An exposed β-strand edge beside a partly hydrophobic helix poses a double problem: a binder must satisfy backbone hydrogen-bonding groups while covering nonpolar side chains that lie among charged ones. This is the site presented by an acyl-CoA thioesterase from Salinibacterium, and the binder is a 69-residue miniprotein. All structures and binding effects here come from computer modelling rather than measurement.

Target sequence: MPGTYVVVVPLRWSDVDVNGHVNNARVATLLEEARVSWRSNAVIIDGIDSFGRSPFVASATTNYRRPVEYGSEFVVDVSIRAVGTSSYTMGFVARQSGQVVIDGSTVMVVVDDSGASRPLDQTERDYLERWAATGD

Starting binder: ERRVYLRPVTIEVEHEGRRYRLDVTAAYERDGEPVAISSLDELRRYFGDSLSPELLAEIQRKAREEVRQ

The binder's first strand pairs with target V6 and V8, while its third strand and first helix meet the target helix around S40 and I44. Each mutant is made from, and compared with, the current lead, initially the starting binder. Mutations always refer to the binder.

## Mutant 1

L6F with L40V is predicted to bind far worse. In the lead, binder L6 sits on the first strand against target V7, P10, E33 and S37, and binder L40 rests on target V43. The mutant cannot be placed reliably, so its contacts are unknown. A rigid ring may fit poorly where leucine lay.

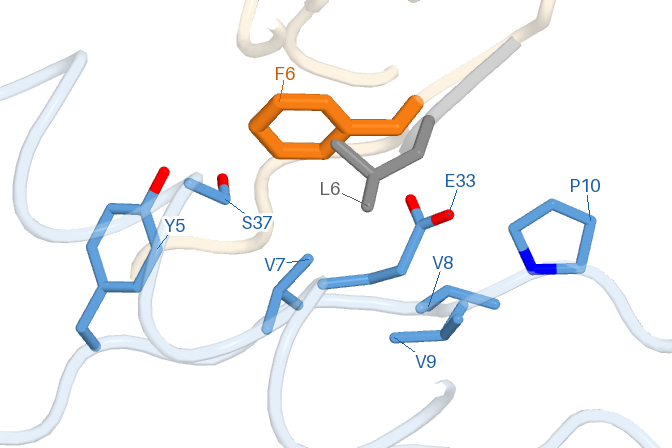
L6F overlaid on the lead's pose near target V7, P10, E33 and S37, with the old side chain gray, the new one orange and target residues blue. Here and below, any dashes link polar atoms that lie close in one sampled model; the text follows the consensus of the predictions, so the two can differ.

## Mutant 2

Together, E1Q, R2N, V4Q and R44E are predicted to impair binding. Binder Q1 gains a hydrogen bond to the target T4 backbone, and N2 stays peripheral. Q4 keeps valine's contacts but puts a polar amide against target Y5 and V7, a possible cost. E44 loses arginine's hydrogen bond to the target G52 backbone.

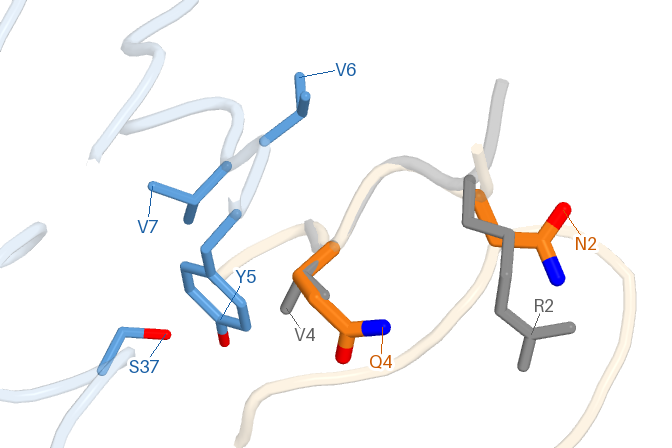
V4Q and R2N beside target Y5, V6 and V7.

## Mutant 3

Predicted binding is far worse for L6R with R44H, and no dependable pose emerges. Arginine would bring charge against target V7 and P10, while histidine may be too short to reach target G52.

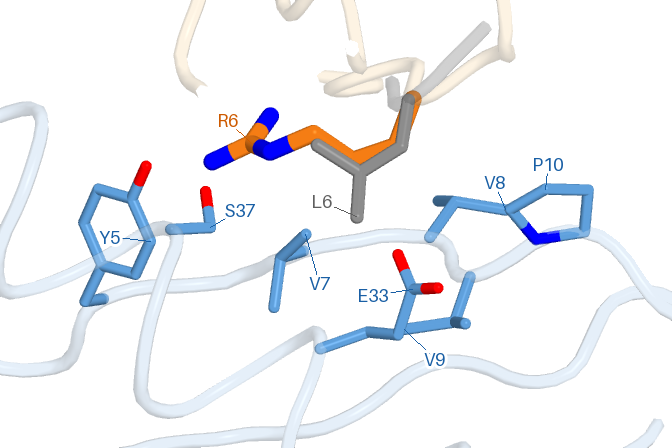
L6R superimposed on the lead's pose, with target V7, P10 and E33.

## Mutant 4

S38V with R44E leaves predicted binding about the same. The binder's loop residue 38 loses its packing on target S37, and binder I37 trades a backbone hydrogen bond for packing on target S40, N41 and I44. The bond from binder R44 to target G52 disappears again, suggesting that it is dispensable.

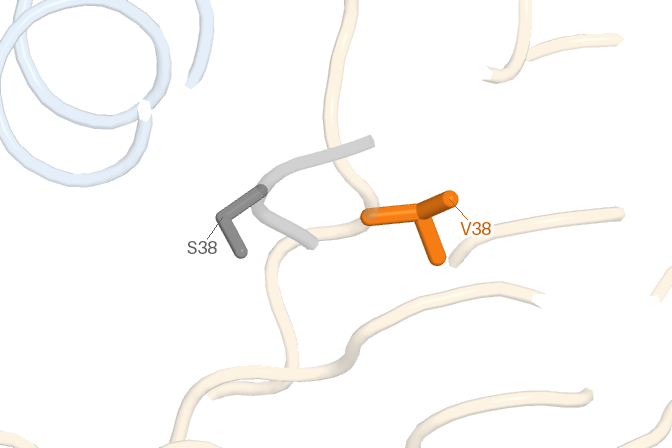
S38V, with the old binder laid onto the new pose and no target residue near enough to draw.

## Mutant 5

The combination V4Y, I37V, S38N and Q60V has little effect on predicted binding. Binder Y4 preserves strand pairing and hydrogen-bonds to target N41, but gives up target V7. Binder V37 keeps its backbone bond to target S40, N38 adds another, and V60 makes no lasting contact. Binder R3 loses target E73 and V75, so gains and losses may cancel.

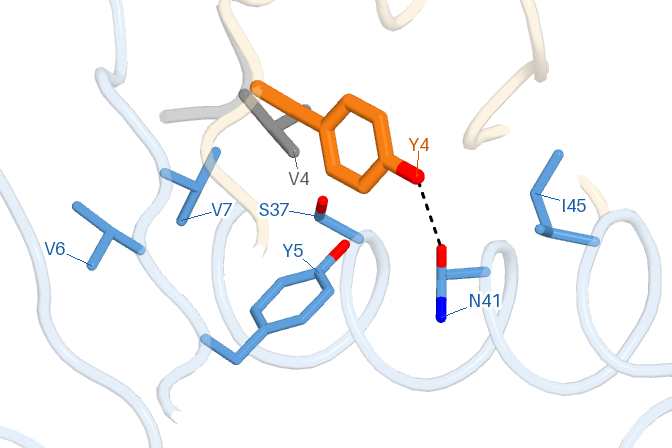
V4Y among target Y5, V7 and N41.

## Mutant 6

R3K with L40K is predicted to bind worse. Lysine at binder position 3 retains the charge and the packing on target V6, yet loses the E73 salt bridge and the V75 contact. Binder K40 leaves target V43, a poor partner for a charged group. New backbone pairing by binder R2 apparently cannot compensate.

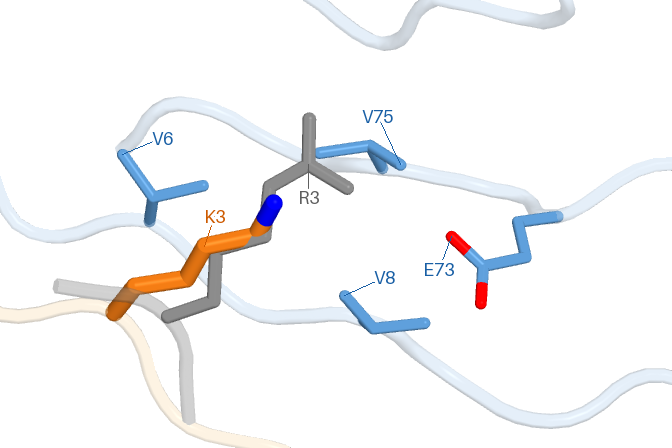
R3K near target V6, E73 and V75.

## Mutant 7

V4W and I37Q together are predicted to impair binding severely, leaving the pose uncertain. Binder V4 packed on target Y5 and V7, and binder I37 bonded through its backbone to target S40. Tyrosine was accommodated at position 4, so bulk alone is an incomplete explanation.

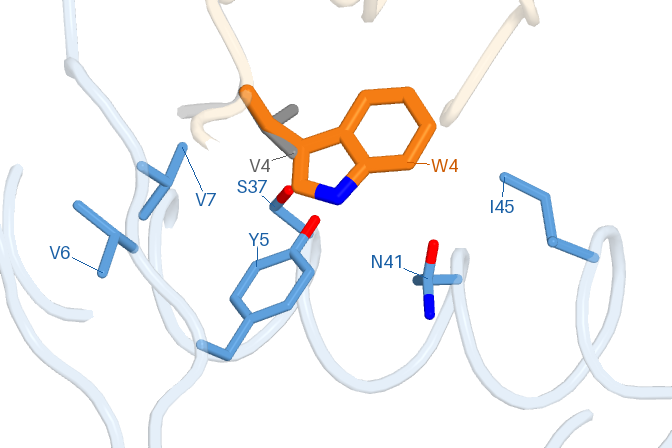
V4W with target Y5, V7 and N41.

## Mutant 8

With V4F, L6I, T25H and D41Y, the binder is predicted to bind far worse and has no reliable placement. The first two alter the paired strand's packing, and D41Y removes the charge that met target R39. Binder T25, on the second strand, had no steady contact. No single cause can be separated.

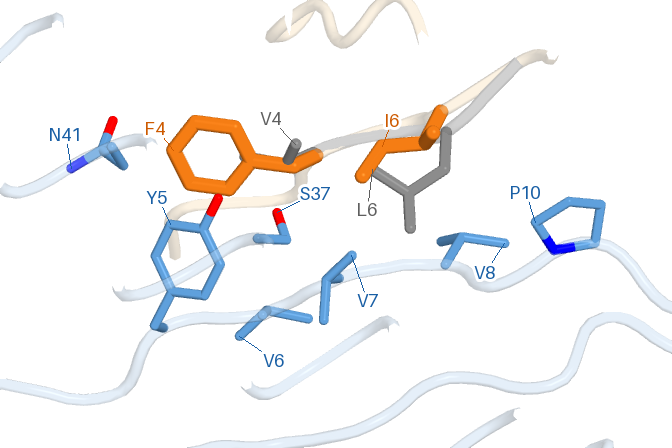
L6I and V4F laid onto the lead's pose along target Y5, V7 and P10.

## Mutant 9

R3S with V35I is predicted to bind worse, again without a trustworthy pose. Serine is too short to replace arginine's reach to target E73 and V75. That seems the likelier cost, since binder V35 only grazed target I44 and I45.

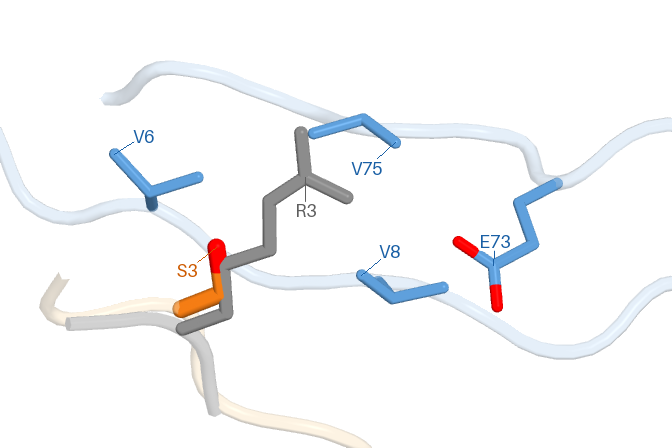
R3S opposite target V6, E73 and V75.

## Mutant 10

R3M, A36Y, L40V and D41L jointly impair predicted binding. Binder Y36 spreads beyond alanine's contact with target I44, reaching S40, N41 and I45 and hydrogen-bonding to Y5 and S37. Binder V40 shifts to target S40 and I44. However, M3 and L41 offer only packing where there were salt bridges to target E73 and R39, which may outweigh these additions.

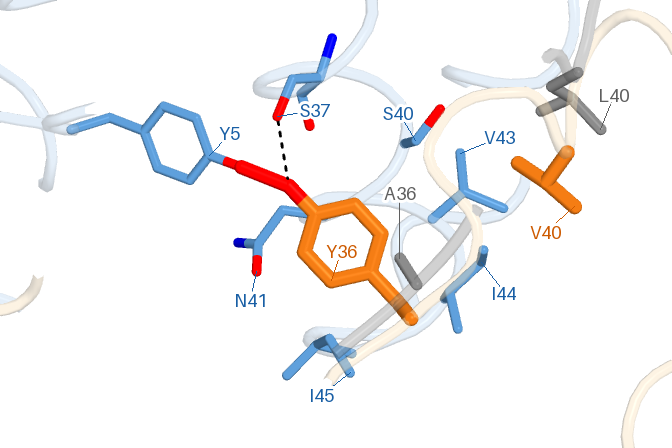
A36Y and L40V against target S37, S40, I44 and I45.

## Mutant 11

The set R3Q, L6W, L40I and D41N is predicted to bind far worse, and its pose is unresolved. It neutralizes both binder salt-bridge partners, reshapes the contact with target V43 and puts a large indole where leucine met target V7 and P10. Any of these could contribute.

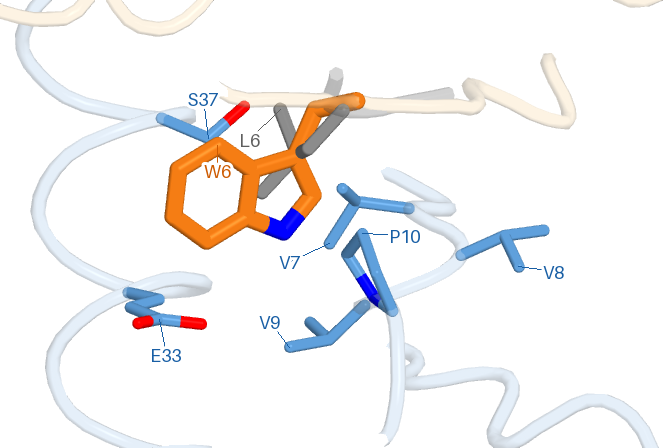
L6W beside target V7, P10 and E33.

## Mutant 12

E1D, D41K, R44H and Q60M are predicted to make binding worse. Binder M60 gains packing on target I44, but D1 and H44 have no stable contact. K41 loses aspartate's links to target R39 and S54, plausibly because a positive charge is unwelcome beside arginine.

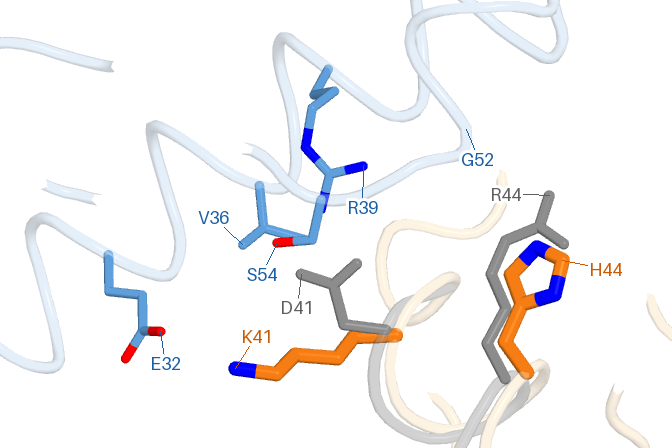
D41K and R44H near target R39, G52 and S54.

## Mutant 13

L6S with D41N is predicted to impair binding greatly, with no credible pose. Serine would leave target V7 and P10 less covered, and asparagine cannot form the salt bridge with target R39. Small, large and charged replacements for binder L6 have all fared badly, suggesting a close fit, though none is tested alone.

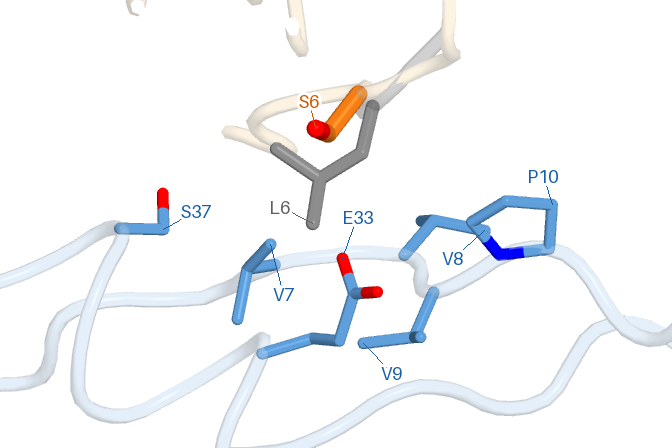
L6S placed on the lead's pose, facing target V7, P10 and S37.

## Mutant 14

E1S with R2I is predicted to improve binding. Both original residues merely brushed target V6. Now binder S1 packs on target T4, while I2 pairs its backbone with target T4 and V6 and packs on Y5 and W131. Isoleucine favors β-structure and suits aromatic neighbors, so it probably secures a longer stretch of pairing. Binder R3 loses its packing on target V75. This mutant becomes the current lead.

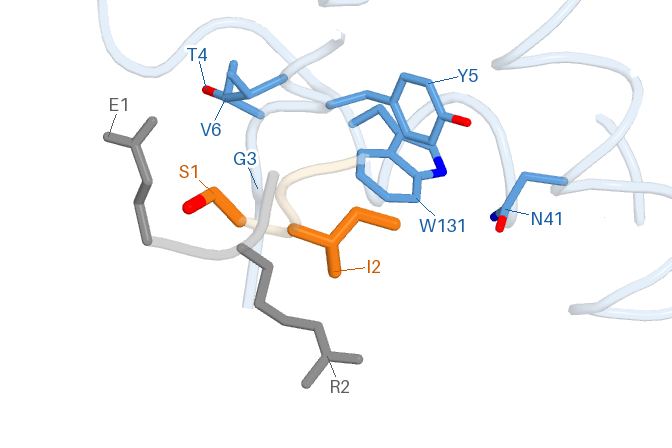
R2I and E1S with target T4, Y5, V6 and W131.

## Mutant 15

On this new background, R3L, L6K, V35L and L40M are predicted to bind far worse, and the model finds no convincing pose. Lysine would put charge where binder L6 covered target V7 and V9, consistent with the earlier pattern. The other mutations, at positions near target V6, I45 and V43, may add to the loss.

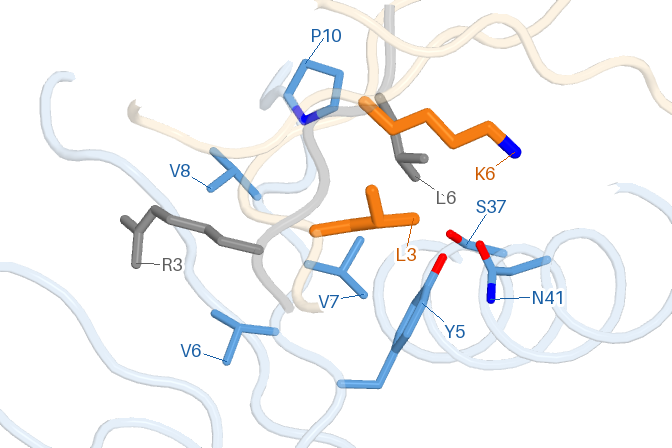
L6K and R3L overlaid on the lead's pose beside target V6, V7 and P10.

## Mutant 16

P34Q, I37V, S38T and Q60N give a binder predicted to bind better. Binder Q34, V37 and N60 keep their predecessors' contacts with target I45, S40 and I44, respectively. T38, with its extra methyl, packs on target S40 as well as S37, though it loses a backbone hydrogen bond. Binder L40 also gains target S40, while L6 gains P10 but loses E33, S37 and its backbone bond to V8. These mixed changes do not clearly explain the improvement. All four mutations pass into the current lead.

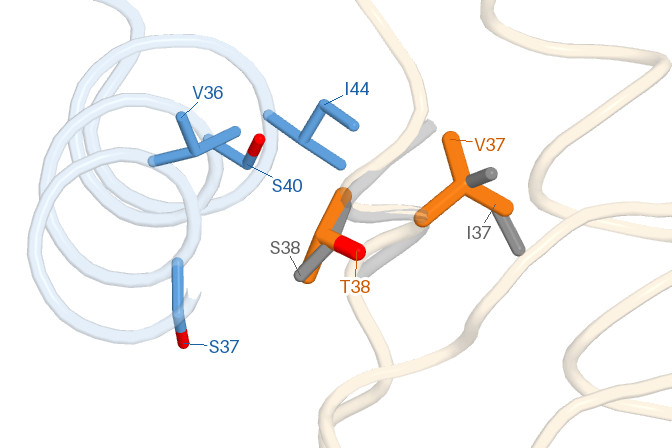
S38T and I37V near target S37, S40 and I44.

## Mutant 17

A27T, V35F, V37W and D41W are predicted to impair binding sharply. Binder T27 and F35 remain marginal. W37 packs along target S40, N41, I44 and I45 but loses the backbone bond to S40, and binder A36, T38 and L40 lose contacts with the same helix, perhaps displaced by the indole. W41 gives up the salt bridge to target R39.

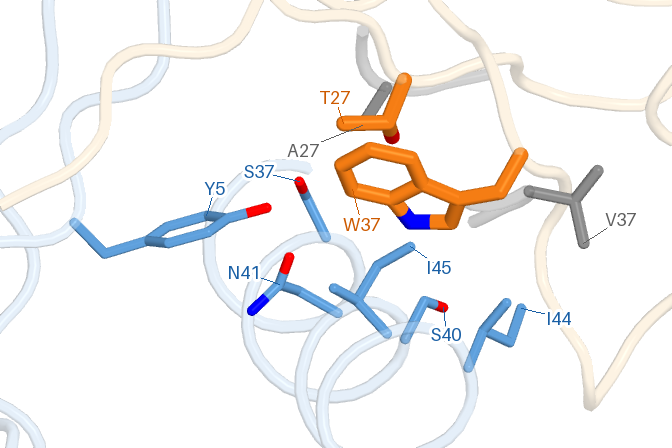
V37W and A27T with target Y5, S40, N41 and I44.

## The resulting binder

Mutant 16 is the best design overall. It carries E1S, R2I, P34Q, I37V, S38T and Q60N, has a confidently modelled interface, and is predicted to bind far better than the starting binder.

Final sequence: SIRVYLRPVTIEVEHEGRRYRLDVTAAYERDGEQVAVTSLDELRRYFGDSLSPELLAEINRKAREEVRQ

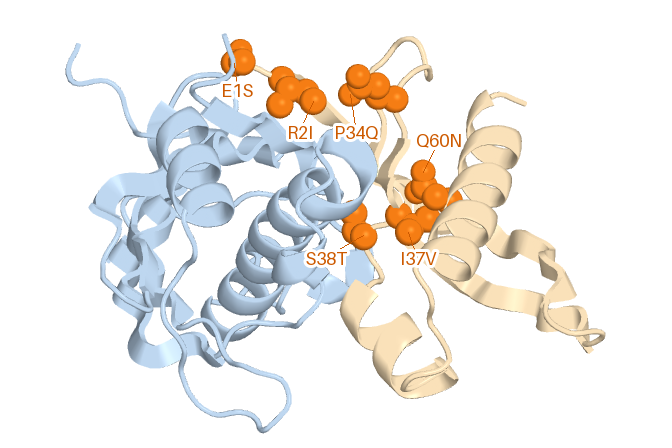
The final complex, with the target pale blue, the binder pale orange and side chains changed from the start as orange spheres.

Because mutations come in groups, preferences at single positions remain inferences. The predictions favor a first strand paired with target T4, V6 and V8, with isoleucine at binder position 2 against target Y5 and W131, valine at 4 against Y5 and V7, and leucine at 6 over V7, V9 and P10. They also favor keeping binder R3 opposite target E73 and binder D41 opposite target R39.

Along the target helix, modest side chains appear to suit: binder A36 on I44 and I45, V37 and T38 at S40, and L40 on V43. The predictions argue against replacing binder L6, removing or reversing the salt-bridge charges, putting lysine on the hydrophobic patches, or adding bulky aromatics to the third strand at the expense of existing polar contacts.